# Reading an interface: a minibinder for AP complex subunit sigma

The target was AP complex subunit sigma from Neognathae, a small subunit of the adaptor complexes that sort membrane cargo.

Target sequence: MRFMLLFSRQGKLRLQKWYLATADKDKKKMVRELMQVVLARKPKMCSFLEWRDLKVVYKRYASLYFCCAIEGQDNELITLELIHRYVELLDKYFGSGLGQPEVNPKPP

The site combined a helical face with a neighboring sheet and its loops. The starting binder, 67 residues long, approached it with three helices and a short strand.

Starting design: MSEEEKKKIKKKLKPMADLFDILLKNKSDIDNSELIKEIQKLLKKLGKPFFPALEGDEDIVVTVDSN

Structure prediction before any mutation:
């Protein structure tokens, strides 16, 4: 994984976690560009996209986007599951109202 | 928003990054009881985050490097 972002639907960055040493100038350019690409996508488009030499996995929960940039050898489905679990824990412990964007009532 | 309120929100964002790192580090070992204990400790420190404040126009961001 190269980095993880948390940003609002209005394009306000809230959290960036970097796993690879990256110059601050490059961080700013990459974050700005990636947020623009993700925010331009239609709501029904899939959670995966290719961007530069990276794979990007993202999901929107309420007003926030959870976005991960991973390398070619990394698994997109595992990364998406990771985002789901992260949001589940946040929602469970804070009552945040993030929910799952695809939530349907489960049968008993 | 006051500088004190911004500082409080920033203090909550750092543990959110730490939570994600715990999950990432242990993605192949979901039944680890030590992992669950560390998650519970982190969430107890975090308290209620200000997600509505994260929807606003305030310039609030936390950068975390692991390297």
């Amino acid at each position: 994984m190269r980095f993880m972002l948390l940003f609002s639907r209005q394009g306000k960055l809230r959290l960036q976690k970097w796993y690879l040493a990256t110059a601050d100038k490059d961080k700013k350019k990459m974050v700005r560009e990636l947020m623009q690409v993700v925010l331009a996508r239609k709501p029904k488009m899939c959670s995966f996209l290719e961007w530069r030499d990276l794979k990007v996995v993202y999901k929107r929960y309420a007003s926030l986007y959870f976005c991960c940039a991973i390398e070619g050898q990394d698994n997109e489905l595992i990364t998406l599951e990771l985002i789901h679990r992260y949001v589940e824990l946040l929602d469970k412990y804070f009552g945040s109202g993030l929910g799952q964007p695809e939530v349907n009532p489960k049968p008993p | 928003m006051s500088e004190e309120e911004k500082k409080k929100i920033k203090k909550k964002l750092k543990p959110m990054a730490d939570l994600f790192d715990i999950l990432l580090k242990n993605k192949s070992d979901i039944d680890n009881s030590e992992l669950i204990k560390e998650i519970q400790k982190l969430l107890k420190k975090l308290g209620k985050p200000f997600f509505p404040a994260l929807e606003g126009d305030e310039d609030i961001v936390v950068t975390v490097d692991s390297n």

All structures and binding outcomes here were computed, not measured. Each mutant was built on the current lead, initially the starting design, and compared with it. Residues belong to the binder unless marked as the target's.

## L13Y and M16Q

In the first helix, L13 grazed target L6, R14 and L15, while M16 lay against target L90 and hydrogen-bonded through its backbone to target Y86. With L13Y and M16Q included, the binder was predicted to fall far short of the current lead. No reliable pose emerged. Glutamine may have been too polar beside leucine, or tyrosine too bulky.

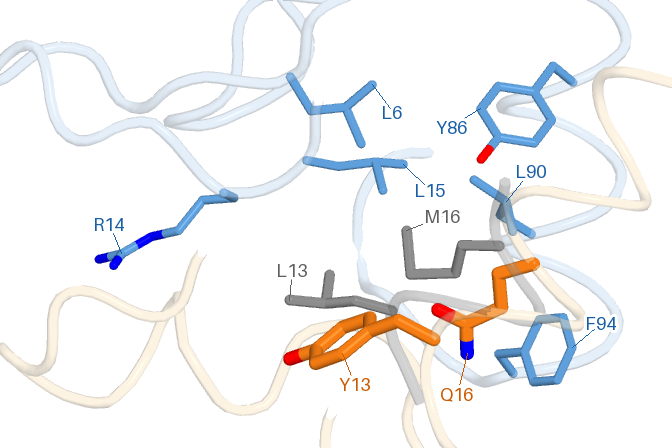
M16Q and L13Y near target L15, Y86 and L90, with old side chains gray, new ones orange and target residues blue. In every panel, a dashed line is a polar contact in that particular model; the text counts only contacts that most of the models share.

## I30Q, I39Y, P49Y and T63I

I30 brushed target R85, I39 and P49 met target L89 and F94 respectively, and T63 hydrogen-bonded to target Q16. The four mutations appeared to impair predicted binding severely. The mutant could not be placed confidently. Isoleucine lacks threonine's hydrogen-bonding hydroxyl, but the new tyrosines could equally have crowded the interface.

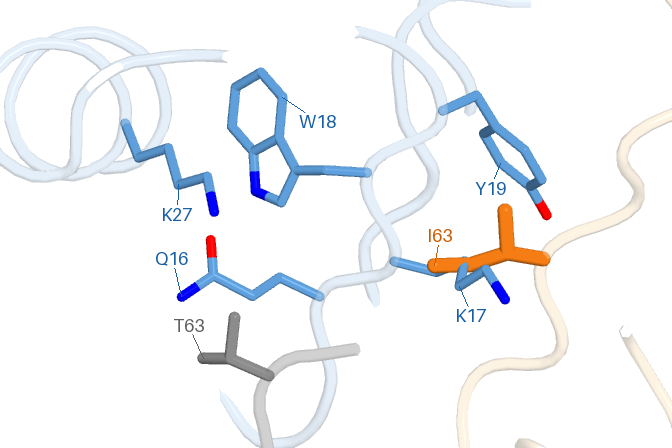
T63I near target Q16 and K17, overlaid on the earlier design's pose.

## F20L, L43A and I60V

F20 nestled among target M1, M4, C68, L82 and Y86. L43 touched target Y93 and F94, and I60's backbone bonded to target R14. The F20L/L43A/I60V mutant was a weaker predicted binder than the current lead. L20 reached only target M4 and Y86, A43 kept both partners, and V60 lost the hydrogen bond. An underfilled pocket around position 20 was one plausible cause.

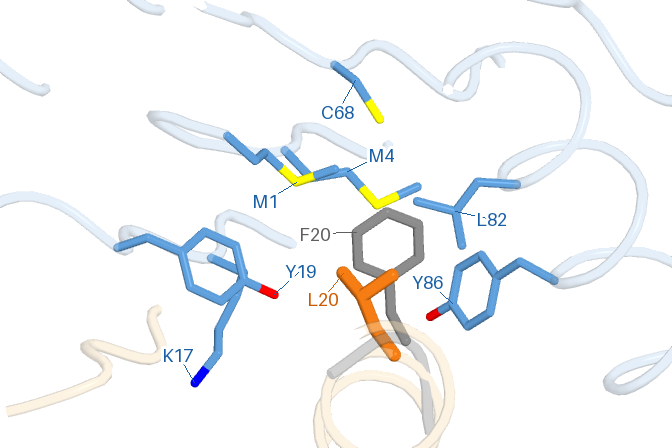
F20L among target M1, M4, C68, L82 and Y86.

## L23I and I39M

L23 rested on target Y86 and L89, and I39 on target L89. The binder bearing L23I and I39M was expected to stick about as well as the current lead, and was not kept. I23 traded target L89 for L82, while M39 retained its partner. Both positions stayed hydrophobic, which probably explained the tolerance.

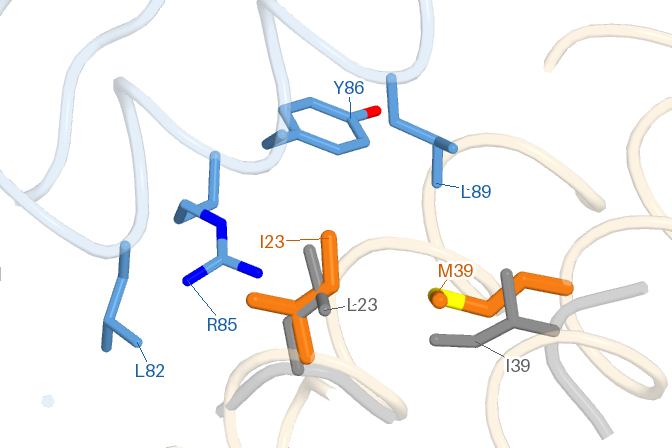
L23I and I39M beside target L82, Y86 and L89.

## A17H and N67H

A17 sat against target L15, whereas the terminal N67 had no lasting contact. Carrying A17H and N67H, the binder was predicted to underperform the current lead badly. Its pose was uncertain. A ring may not have fitted where alanine's methyl group met the target's strand, though A17H was never tested alone.

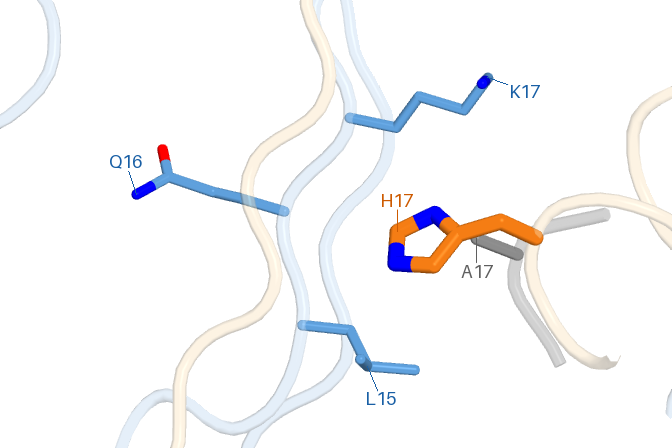
A17H beside target L15, Q16 and K17.

## L46I and G56S

L46, in the second helix, touched target F94, and the loop residue G56 made a backbone hydrogen bond to target R14. L46I with G56S appeared to improve predicted binding, and this mutant became the current lead. Both contacts persisted, and D59 gained a salt bridge to target K12. Serine, being less flexible than glycine, may have steadied the loop, although isoleucine could also have contributed.

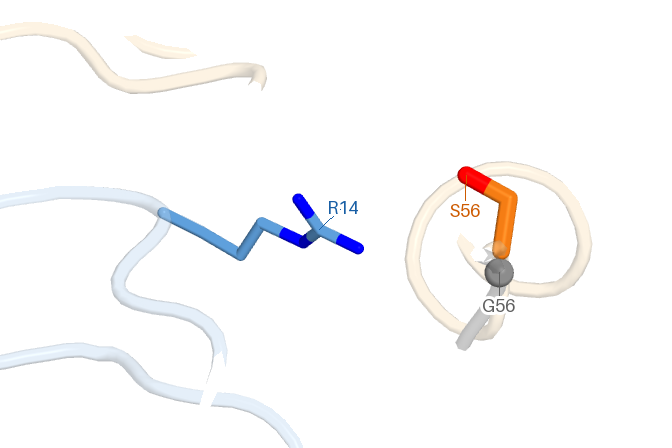
G56S next to target R14.

## L13Q and V64D

L13 lightly touched target R14 and L15. V64 paired its backbone with target Q16 and W18 and leaned on target K17. The L13Q/V64D mutant was computed to be a weaker binder than the current lead. Q13 remained peripheral, while D64 touched target W18 and formed a salt bridge with target K27 but lost the backbone pairing. Aspartate suits strands poorly, and the new charge pair probably could not repay that loss.

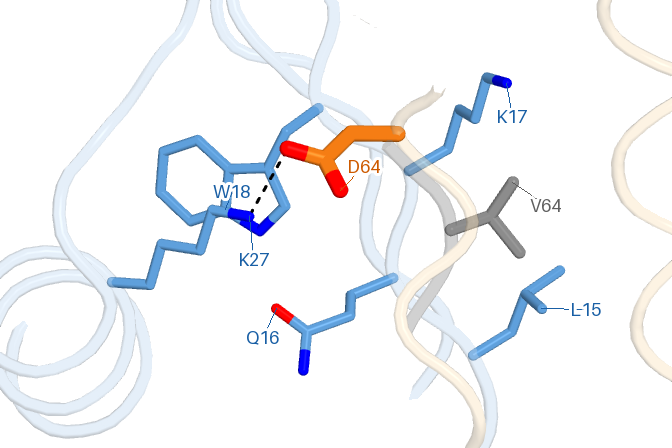
V64D near target Q16, K17, W18 and K27.

## I39K and L43A

I39 and L43 anchored the second helix on target L89 and Y93, respectively. The binder bearing I39K and L43A stuck worse than the current lead in the predictions. Neither new residue held a stable contact. Lysine's charge and alanine's short reach both seemed ill suited to this hydrophobic surface.

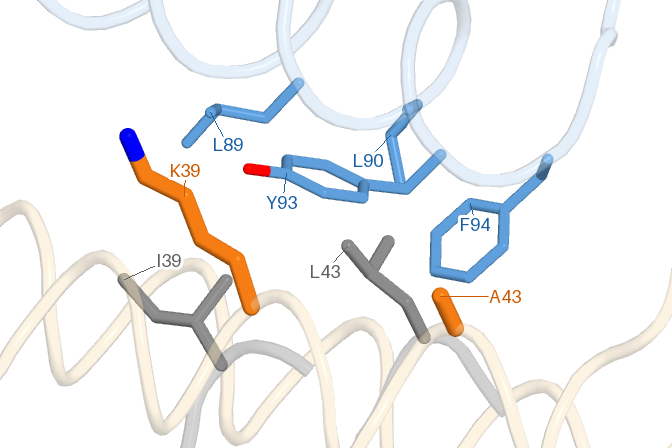
L43A and I39K facing target L89, Y93 and F94.

## G47Y and V62E

G47 skimmed target F94. V62 paired its backbone with target R14 and Q16 and lay against target L15. With G47Y and V62E, the binder was expected to trail the current lead. Y47 found no consistent partner and E62 kept valine's contacts, so the contacts explained little. Losing a flexible glycine or placing a charge beside leucine might have been costly.

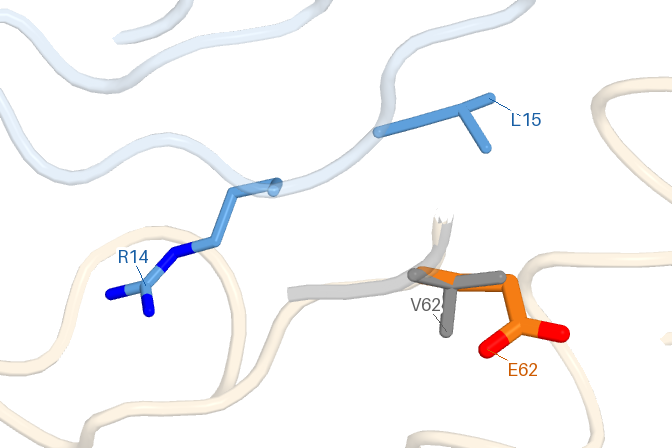
V62E beside target R14 and L15.

## E58W and V62Y

E58 hydrogen-bonded through its backbone to target R14, and V62 held the strand pairing beside target L15. E58W with V62Y appeared to weaken predicted binding. Y62 preserved valine's contacts. W58 kept its bond and added packing against target R14, which V61 stopped touching. Removing a negative charge near that arginine may have hurt, but the pair left this unresolved.

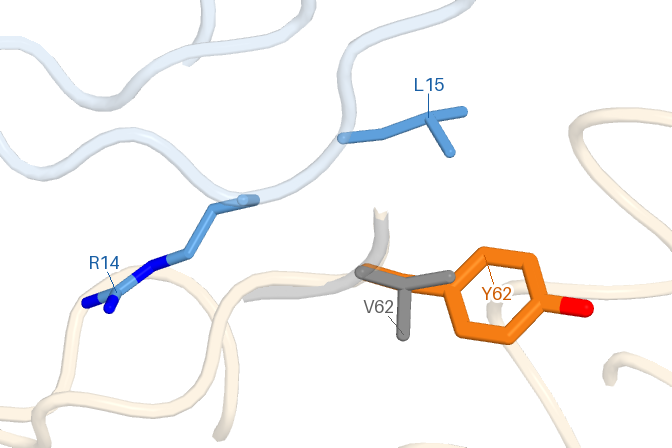
V62Y beside target R14 and L15.

## F20K, D21N, L24F and K27N

F20 filled the pocket by target M4 and Y86, and D21 bonded to target K17 and Y19. L24 touched target M1, Y19 and L82, and the binder's K27 touched target I78. The quadruple mutant was a far weaker predicted binder than the current lead. No dependable binding geometry was found. Burying lysine and removing D21's salt bridge were both likely liabilities.

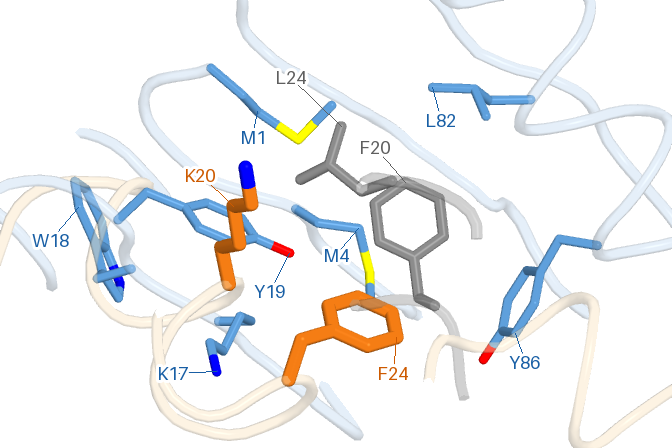
F20K and L24F near target M1, M4, Y19 and L82, overlaid on the earlier design's pose.

## F20R and L23W

F20 contacted target M1, M4, C68 and Y86, and L23 shared that tyrosine. The binder bearing F20R and L23W was predicted to stick much worse than the current lead. Its placement was again unreliable. Arginine presumably suited the nonpolar pocket no better than lysine, and tryptophan may have added crowding.

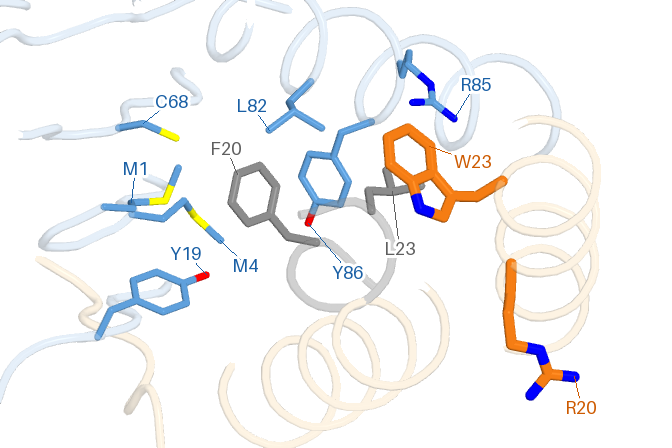
L23W and F20R near target M4, L82 and Y86, overlaid on the earlier design's pose.

## K27L and V62Y

The binder's K27 touched target I78, while V62 paired with the target's strand beside target L15. With K27L and V62Y, the binder was predicted to outbind the current lead, and replaced it. L27 now lay against target E81 and L82, Y62 kept the strand contacts, and S66 gained target L20. Leucine plausibly extended the hydrophobic interface. Since V62Y had also appeared in a losing mutant, its effect could not be separated from that of the accompanying mutation.

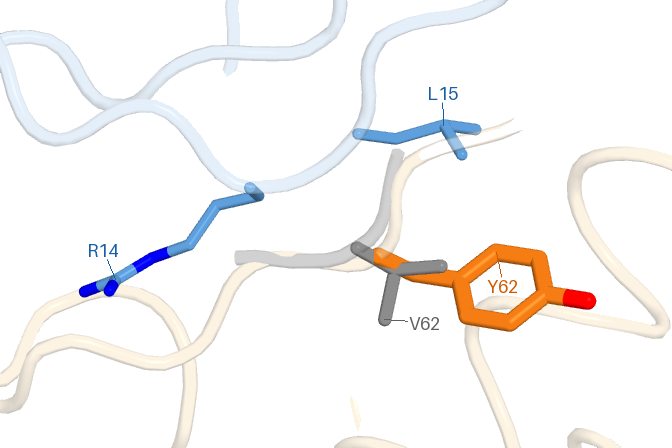
V62Y alongside target R14 and L15.

## L13Y and D21E

L13 rested on target R14. D21 formed a salt bridge with target K17 and a hydrogen bond with target Y19. L13Y with D21E appeared to impair modelled binding. Y13 still met target R14 and E21 still bonded to target Y19, but the salt bridge vanished, as did E55's bond to target S63. Glutamate's extra methylene may have misplaced the charge, or tyrosine may have shifted the helix.

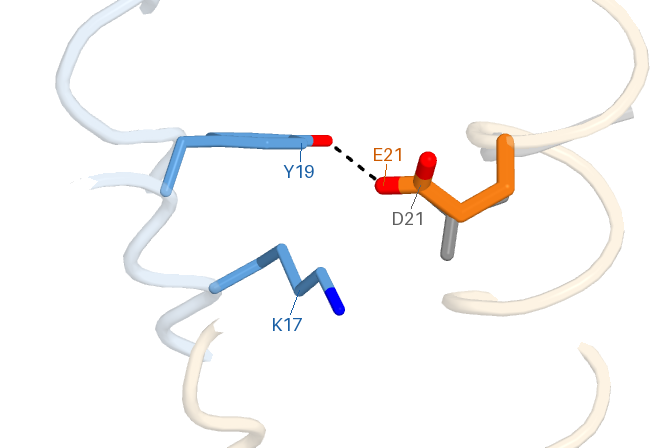
D21E beside target K17 and Y19.

## L23I, L24K, I30L and D65N

L23 touched target Y86 and L89, L24 touched target Y19 and L82, I30 grazed target R85, and D65 formed a salt bridge with target K27. This mutant was a stronger predicted binder than the current lead, and all four mutations were carried forward. I23 added target L82, K24 added target M1, L30 settled onto target R85, and N65 hydrogen-bonded to target K27. Broader packing probably helped, with lysine's long aliphatic stem standing in for leucine, but no single mutation could be credited.

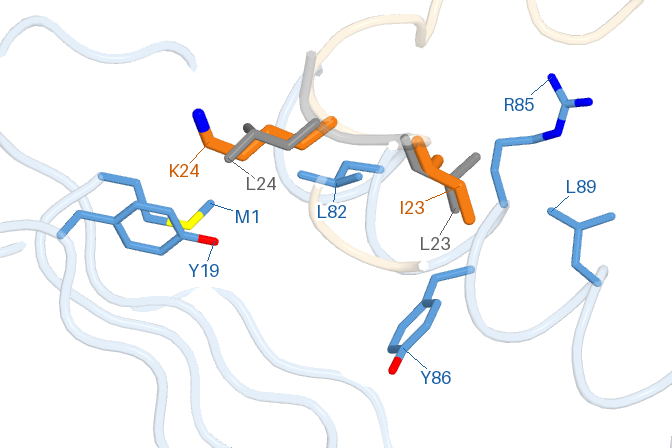
L23I and L24K near target M1, Y19, L82 and Y86.

## P15H, I39M and F50V

P15 and F50 had no persistent target contacts, and I39 touched target L89. The binder bearing P15H, I39M and F50V was computed to stick better than the current lead, and took its place. H15 and V50 stayed clear of the target, and M39 kept target L89. Nearby, M16 moved from target L90 to L6, and F51 from target L90 to Y61. The benefit may have been indirect, perhaps from relieving a proline's strain on the first helix.

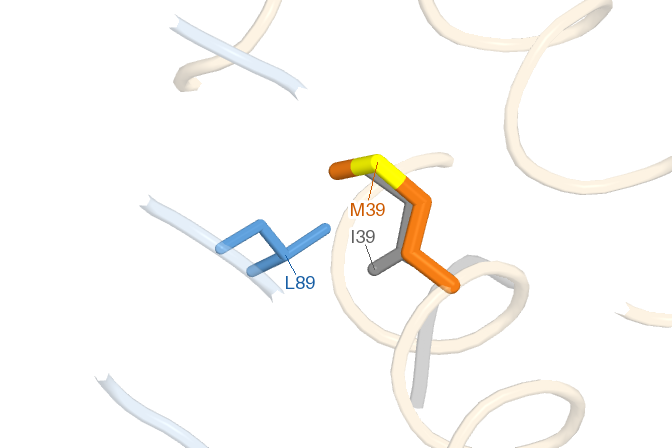
I39M against target L89.

## L43I and I46A

L43 spanned target L89, Y93 and F94, and I46 also met target F94. With L43I and I46A, the binder was predicted to lag far behind the current lead. I43 lost target L89, A46 still touched target F94, and contacts shifted along the first helix. These modest changes hardly explained so large a drop, though earlier branching at position 43 and less bulk at 46 may have loosened the packing.

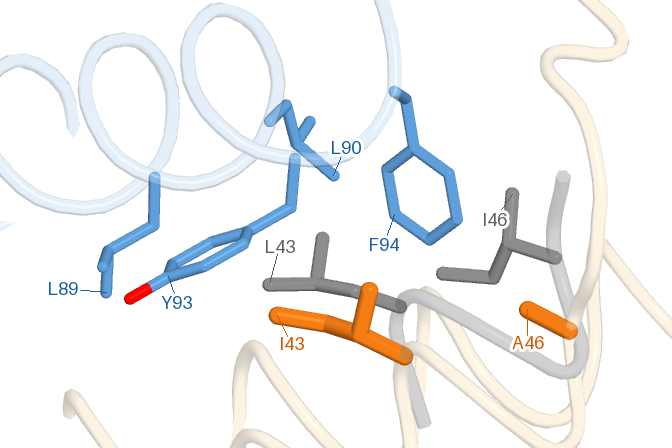
L43I and I46A near target L89, Y93 and F94.

## F20M and L54Y

F20 occupied its usual pocket, while L54 lay against target R14 and L64 and bonded through its backbone to that arginine. F20M with L54Y appeared to damage predicted binding heavily. M20 lost target M1 and C68. Y54 kept the bond but stopped packing against target R14, and F51 lost target L64. Methionine, like leucine, seemed unable to fill the ring's space, although tyrosine may also have displaced the third helix.

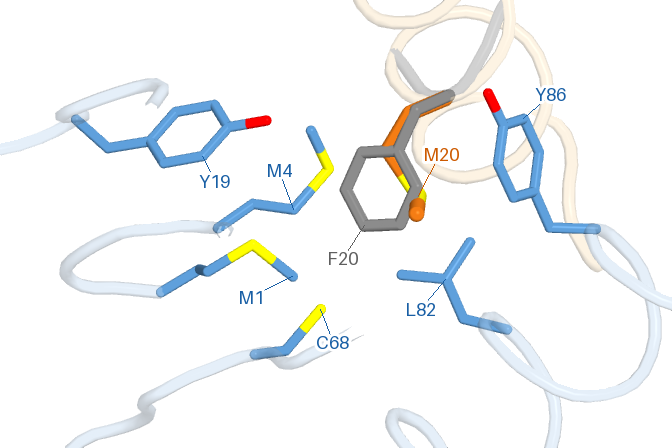
F20M among target M1, M4, C68, L82 and Y86.

## L19D, I46A, F51Y and E58A

L19 touched target Y86 and L89, I46 touched target F94, F51 lay among target Y61, L64 and F94, and E58's backbone bonded to target R14. The mutant was a much weaker predicted binder than the current lead. No trustworthy pose was obtained. Aspartate on a hydrophobic face was an obvious suspect, but I46A had also featured in another steep decline.

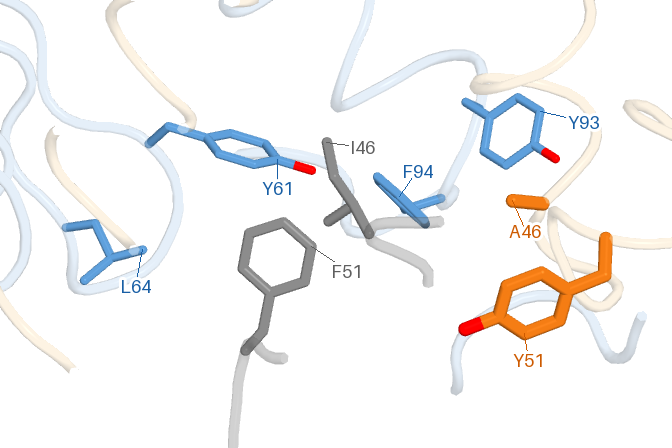
F51Y and I46A near target Y61, L64 and F94, overlaid on the earlier design's pose.

## The final design

The best design carried P15H, L23I, L24K, K27L, I30L, I39M, L46I, F50V, G56S, V62Y and D65N. It was predicted to bind far better than the starting design, with a confidently modelled interface.

Final sequence: MSEEEKKKIKKKLKHMADLFDIIKKNLSDLDNSELIKEMQKLLKKIGKPVFPALESDEDIVYTVNSN

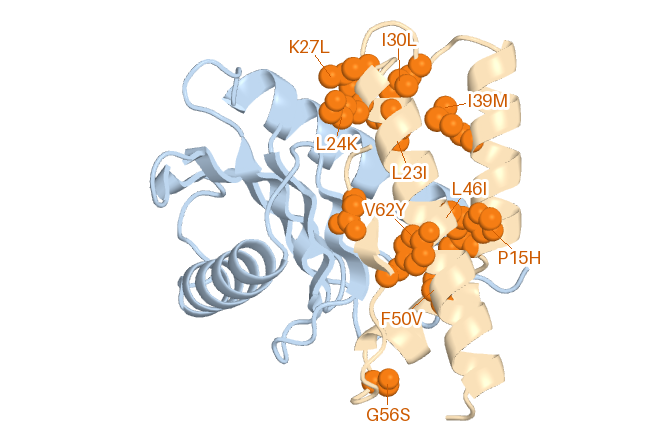
The whole final complex, with the target pale blue, the binder pale orange and side chains that differ from the start as orange spheres.

## What this target wants from a binder

The predictions favored a broad hydrophobic surface against target L82, Y86, L89, Y93 and F94. Phenylalanine at position 20 filled the pocket lined by target M1, M4 and C68, supported by aliphatic residues at 19, 23 and 27 and a small alanine at 17. The second helix did best with isoleucine or methionine at 39, leucine at 43 and isoleucine at 46, while F51 and L54 covered target L64.

The favored designs also kept the backbone of positions 62 to 66 paired with target R14, Q16 and W18, using strand-friendly valine or tyrosine at 62 and valine at 64. The preceding loop offered backbone hydrogen bonds to target R14, and aspartates at 21 and 59 met target K17 and K12.

Because mutations came in groups, the warnings are inferences. The predictions disfavored mutants that replaced F20, put charge at 19 or 39, shrank 43 or 46, enlarged 17, or broke the strand pairing, even in exchange for a salt bridge.